Mutating a nanobody against a DUF6916 domain

The starting design is a 119-residue nanobody that lays its CDR3 along a loop and neighbouring strands of a DUF6916 domain-containing protein from Aliidongia, with CDR1, CDR2 and the framework widening the interface. All structures and binding effects here come from computation alone, with nothing measured.

Target sequence: MDQPPMDQQITADDFSPLVGRAFAPVGREERLTLVSVERGRVPPRATLRQPFVLFFQGSQDRLLPEGIYRFEVDGGRSFEFHVMPILTPPGAPQDYQAVFN

Starting nanobody: QVQLVESGGGLVQAGGSLRLSCAASGSISSIYQMGWYRQAPGKQRELVAAITGGGSIFYADSVKGRFTISRDNAKNTVYLQMNSLKPGDTAVYYCNLIQRVNGEFYFYWGQGTQVTVSS

Numbering is sequential along each chain, with no antibody scheme. In CDR3, Phe105 and Phe107 form backbone hydrogen bonds with target Arg41, while Glu104 makes a salt bridge to it. Binder Tyr32 and Gln33 hydrogen-bond to target Gln97, and Tyr37, Asn96 and Trp109 surround target Asn101. Each step mutates the best design so far, called the template.

We begin with F58L and F107W, a variant predicted to lose much affinity. In the template, CDR2 Phe58 rests on target Glu66 and Met84, and Phe107 nestles among target Gly40, Pro51, Val53, Val99 and Asn101. The variant cannot be placed reliably. Tryptophan may be too large for that site, but either mutation could be responsible.

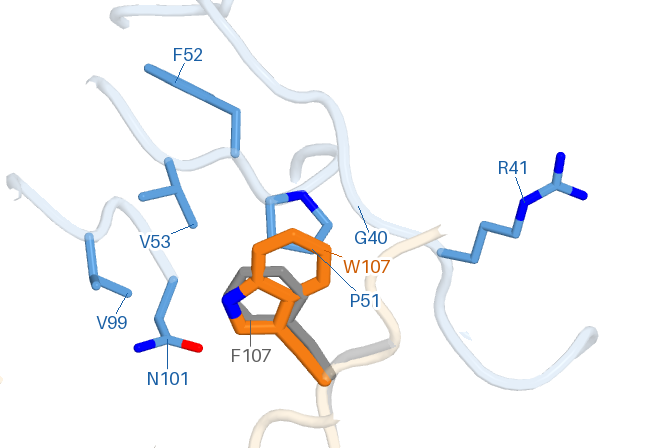
F107W, overlaid on the earlier pose near target Gly40, Pro51 and Val53, with the old side chain gray, the new one orange and target residues blue. The close-ups each come from a single predicted structure, whose polar contacts are dashed; the description keeps to bonds found in a majority of the models.

Relative to the template, Y32H with F105L is predicted to bind better. Histidine keeps tyrosine's contact with target Phe55 and its hydrogen bond to Gln97. Leucine gives up Phe55 but retains target Glu38, Val53 and the backbone bond to Arg41. Binder Ser56 gains a hydrogen bond to the target's Leu87 backbone, and Arg100 a salt bridge to Glu38, although a few other contacts lapse. Smaller side chains may let the loops settle more comfortably. Both mutations enter the template.

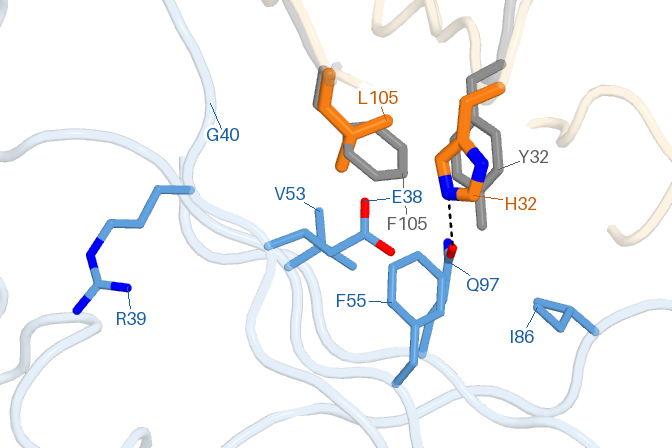
F105L and Y32H near target Glu38, Val53, Phe55 and Gln97.

Due to Y106W, the modelled interaction is reinforced. This CDR3 tyrosine lies against target Arg41, and tryptophan reaches Val42 as well. The broader ring probably covers more of the target loop, and aromatic faces pair well with arginine. We carry it forward.

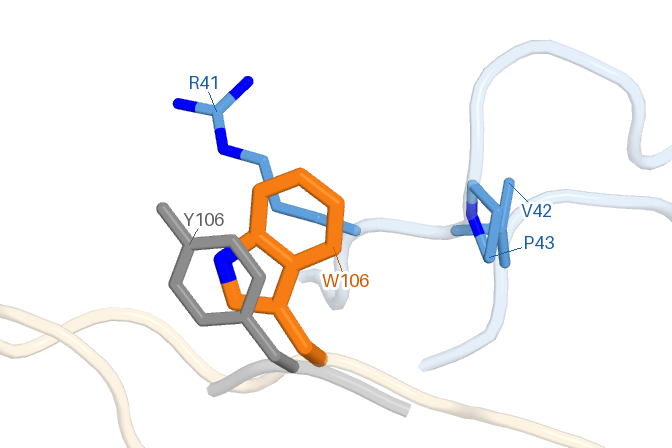
Y106W beside target Arg41, Val42 and Pro43.

When I98A and E104D are introduced, predicted binding declines sharply. In the template's CDR3, Ile98 touches target Val99 and Glu104 pairs with Arg41. The variant has no dependable pose. Shortening these side chains could cost hydrophobic contact, the reach needed for a salt bridge, or both.

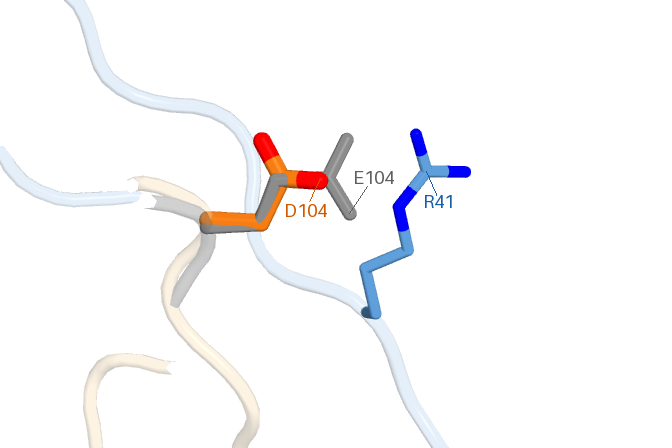
E104D, overlaid on the earlier pose, beside target Arg41.

With F58G and R100K in place, the binder is predicted to outperform the template. Glycine all but abandons the ring's contacts with target Glu66, His82 and Met84, and lysine in CDR3 drops arginine's salt bridge to target Glu38, which Leu105 also leaves. Meanwhile, binder Leu47 meets target His82 and Ser56 meets Ile86. Removing bulk may help these neighbours approach, though this step cannot separate the mutations. Both are kept.

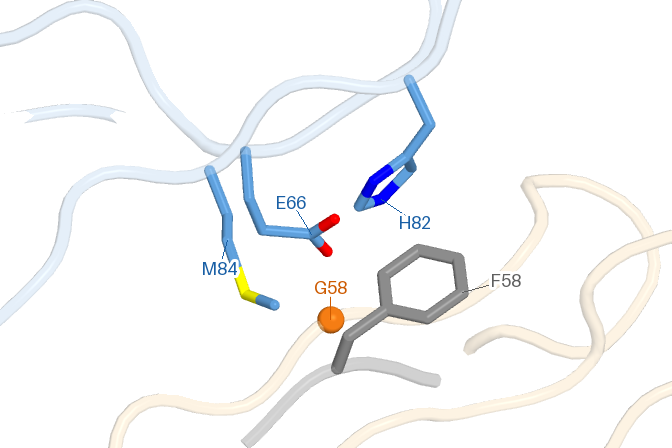
F58G near target Glu66, His82 and Met84.

The I28V and K100R variant is expected to keep about the template's affinity. Position 28, in CDR1, makes no lasting contact either way. Arg100 restores the salt bridge to target Glu38, so that bridge appears to be worth little. The template is unchanged.

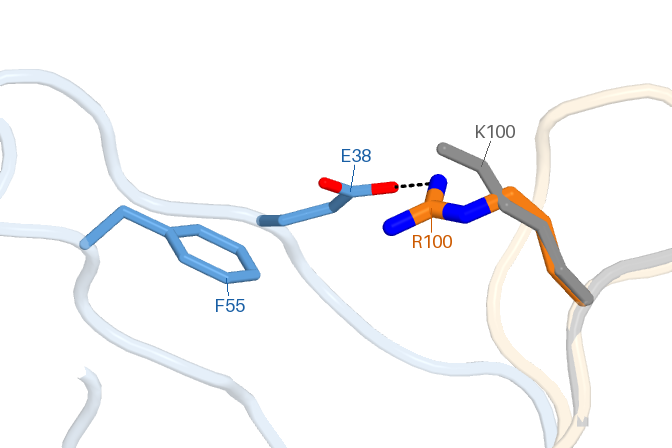
K100R near target Glu38 and Phe55.

Relative to the template, A50Q with I98L is predicted to bind worse. In CDR2, glutamine presses against target Met84, which alanine only grazes, while Leu98 keeps isoleucine's contact with target Val99. A polar group beside methionine or altered branching might be unfavorable, but the contacts do not explain the loss.

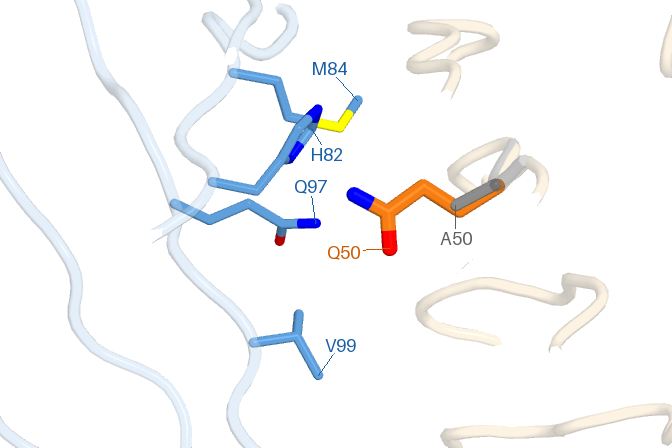
A50Q near target His82, Met84, Gln97 and Val99.

Due to G58F and Y59F, the computed interaction is badly undermined. The restored ring at 58 again meets target Glu66, His82 and Met84, while its CDR2 neighbour loses a backbone hydrogen bond to Glu66. Phenylalanine has the same backbone as tyrosine, so this suggests a shift in the chain.

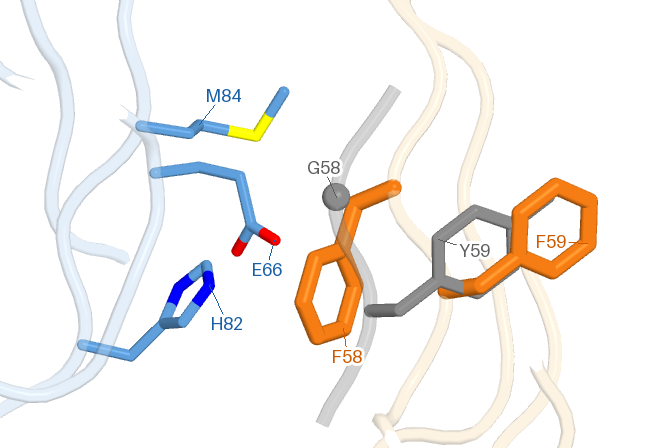
G58F and Y59F near target Glu66, His82 and Met84.

When G58N and I98W are introduced, modelled binding falls steeply. Asparagine hydrogen-bonds to target His82 and touches Met84, and tryptophan spreads beyond target Val99 to Gly40, Pro51, Phe52 and Val53. Yet binder Leu47, Ser56 and Asn96 lose their respective contacts with His82, Ile86 and Asn101. The added bulk may wedge the partners apart.

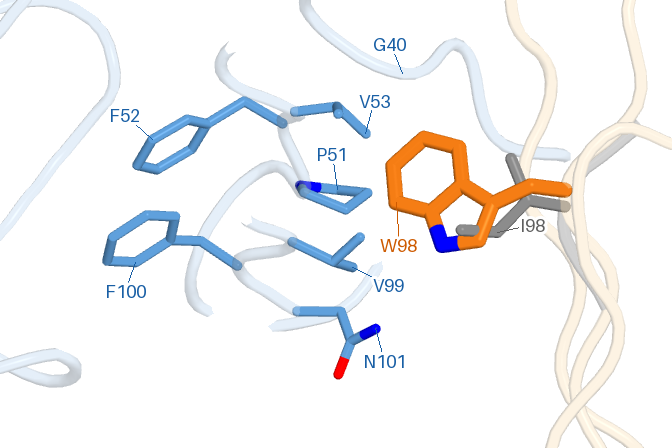
I98W among target Gly40, Pro51, Phe52, Val53 and Val99.

With Q33I and Y108V in place, the binder is predicted to fall far short of the template. Isoleucine touches target Gln97 but cannot make glutamine's hydrogen bond, and valine in CDR3 loses tyrosine's contact with target Pro43. Binder His32 also lets go of Phe55 and Gln97, so the damage seems to spread through CDR1.

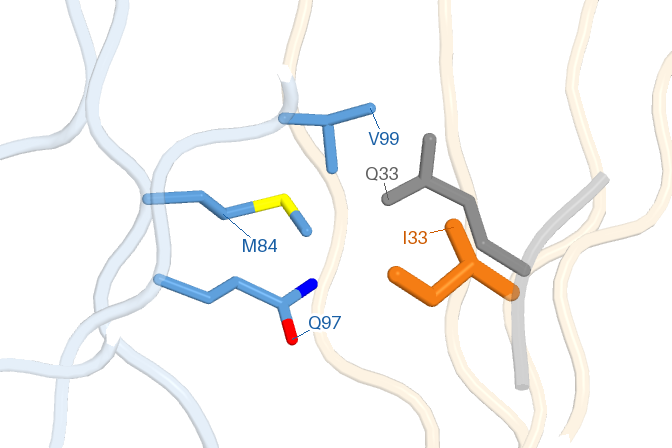
Q33I near target Met84, Gln97 and Val99.

The S56Q and G58F variant is expected to lose affinity. Serine bonds to the backbone of target Pro85 and touches Ile86, and the longer glutamine adds Leu87. Phe58 meets target Glu66, Met84 and Pro85, while binder Leu47 leaves His82. Extra contacts need not mean a better fit.

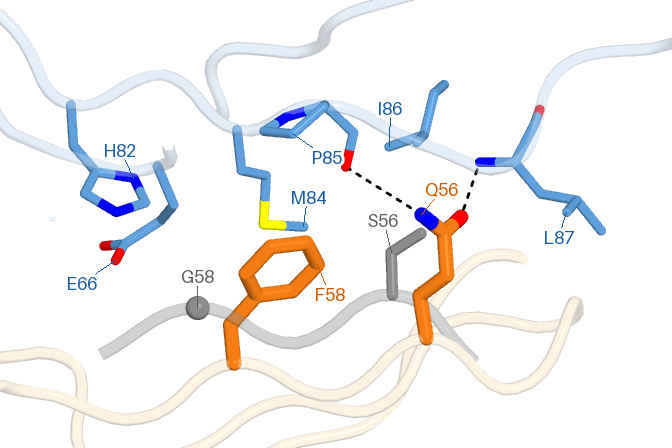
S56Q and G58F near target Glu66, Met84, Pro85 and Leu87.

Relative to the template, G58F alone is expected to bind worse. The ring regains target Glu66, His82 and Met84, but binder Leu47 loses His82 and Ser56 loses Ile86. This isolates position 58 and supports glycine as a source of the earlier gain, perhaps by letting the surrounding surface seat closely.

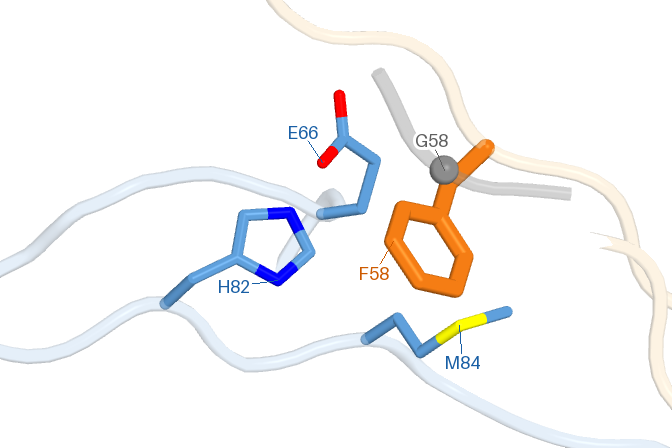
G58F against target Glu66, His82 and Met84.

With V101I, the predicted interaction is essentially undisturbed. Neither side chain at this CDR3 position stays in contact with the target, so the extra carbon has little to act on. The template keeps valine.

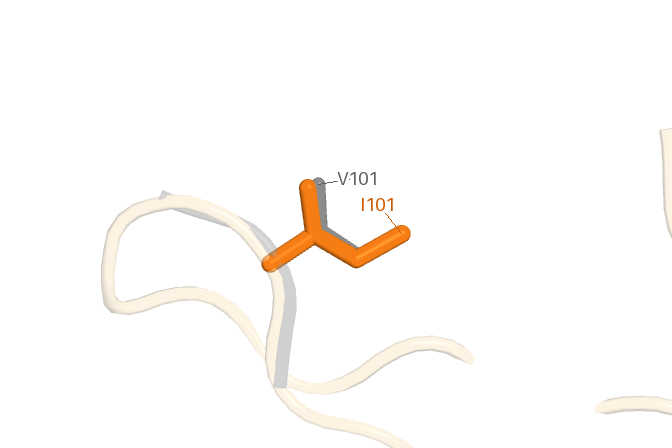
V101I, with no target residue close enough to draw.

When G58Y is introduced, computed binding declines. Tyrosine fills the space beside target Glu66, His82 and Met84, and binder Leu47 again loses His82. Binder Asp61 also ends up near Glu66, where like charges may repel. The hydroxyl does not appear to rescue a ring here.

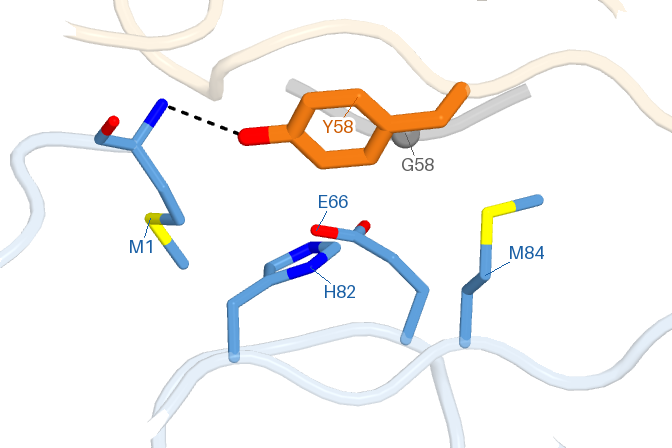
G58Y near target Glu66, His82 and Met84.

With L105S and F107Y in place, the binder is expected to underperform the template by a wide margin. The original residues both bond to the target's Arg41 backbone, with Leu105 against Val53 and Phe107 against Gly40, Pro51 and Asn101. No trustworthy pose emerges. Both mutations bring a hydroxyl to a largely nonpolar patch, which may loosen this anchor.

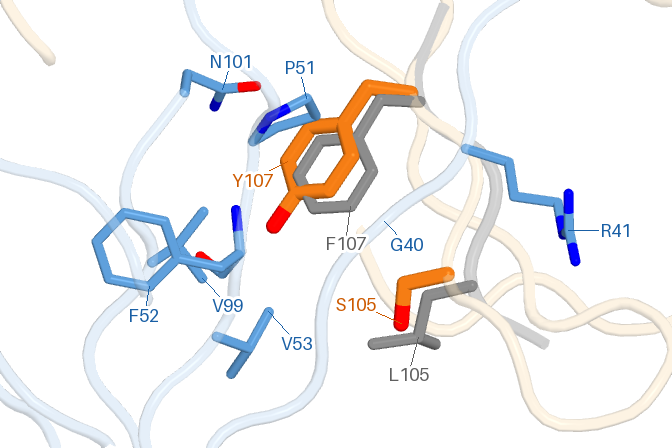
F107Y and L105S, overlaid on the earlier pose, near target Arg41, Pro51 and Val53.

The Q33I and W106H variant is predicted to lose a great deal of affinity. It removes the side chain that hydrogen-bonds to target Gln97 and shrinks the ring covering target Arg41 and Val42. Its placement is too uncertain to read new contacts, and either change might account for the result.

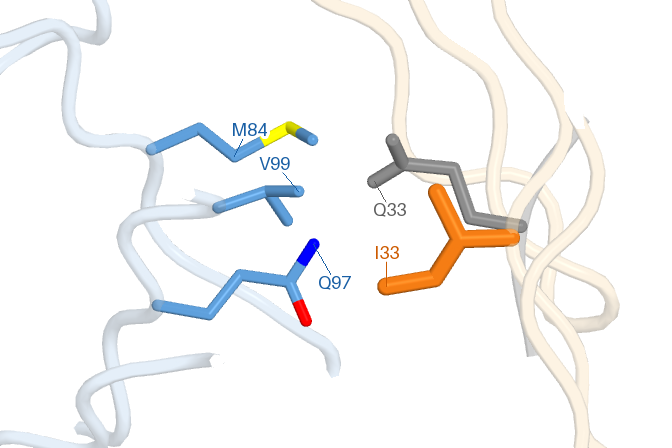
Q33I, overlaid on the earlier pose, near target Met84, Gln97 and Val99.

Relative to the template, S56I with W106I is predicted to bind much worse. Ile56 trades serine's bond to target Pro85 and contact with Ile86 for Met84 and Leu87. Ile106 keeps target Arg41 but exchanges Val42 for Pro43. Hydrophobic contact alone seems a poor substitute for the hydrogen bond, the broad ring, or both.

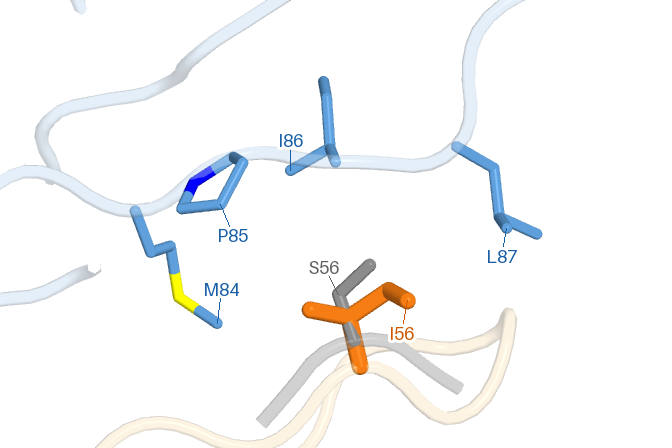
S56I near target Met84, Pro85, Ile86 and Leu87.

The best design therefore carries Y32H, F58G, R100K, F105L and Y106W, and is predicted to bind far better than the start, with a confidently modelled interface.

Final nanobody: QVQLVESGGGLVQAGGSLRLSCAASGSISSIHQMGWYRQAPGKQRELVAAITGGGSIGYADSVKGRFTISRDNAKNTVYLQMNSLKPGDTAVYYCNLIQKVNGELWFYWGQGTQVTVSS

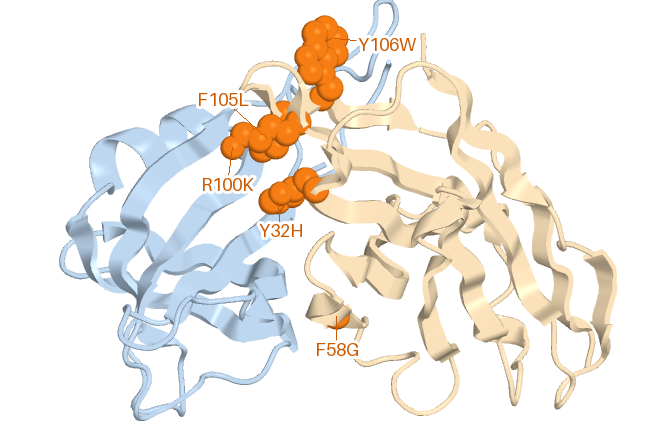
The final complex, with the target pale blue, the binder pale orange and the mutated side chains as orange spheres.

The predictions favor a CDR3 that grips the target's Arg41 loop: glutamate at 104 for the salt bridge, leucine at 105 and phenylalanine at 107 for backbone pairing and nonpolar contact, tryptophan at 106, and tyrosine at 108 against Pro43. Around it, they favor Ile98 against target Val99, hydrogen-bonding side chains at 32 and 33 for target Gln97, and the retained contacts of binder Tyr37, Asn96 and Trp109 with target Asn101. In CDR2 they favor serine at 56, glycine at 58 and tyrosine at 59, while binder positions 28, 100 and 101 appear to tolerate conservative swaps.

The clearest thing to avoid is an aromatic ring at 58. With less certainty, because the mutations came in pairs, the predictions also discourage resizing 98, shortening 104, shrinking 106, adding hydroxyls at 105 and 107, and replacing the polar residues at 33 and 56 with hydrophobic ones.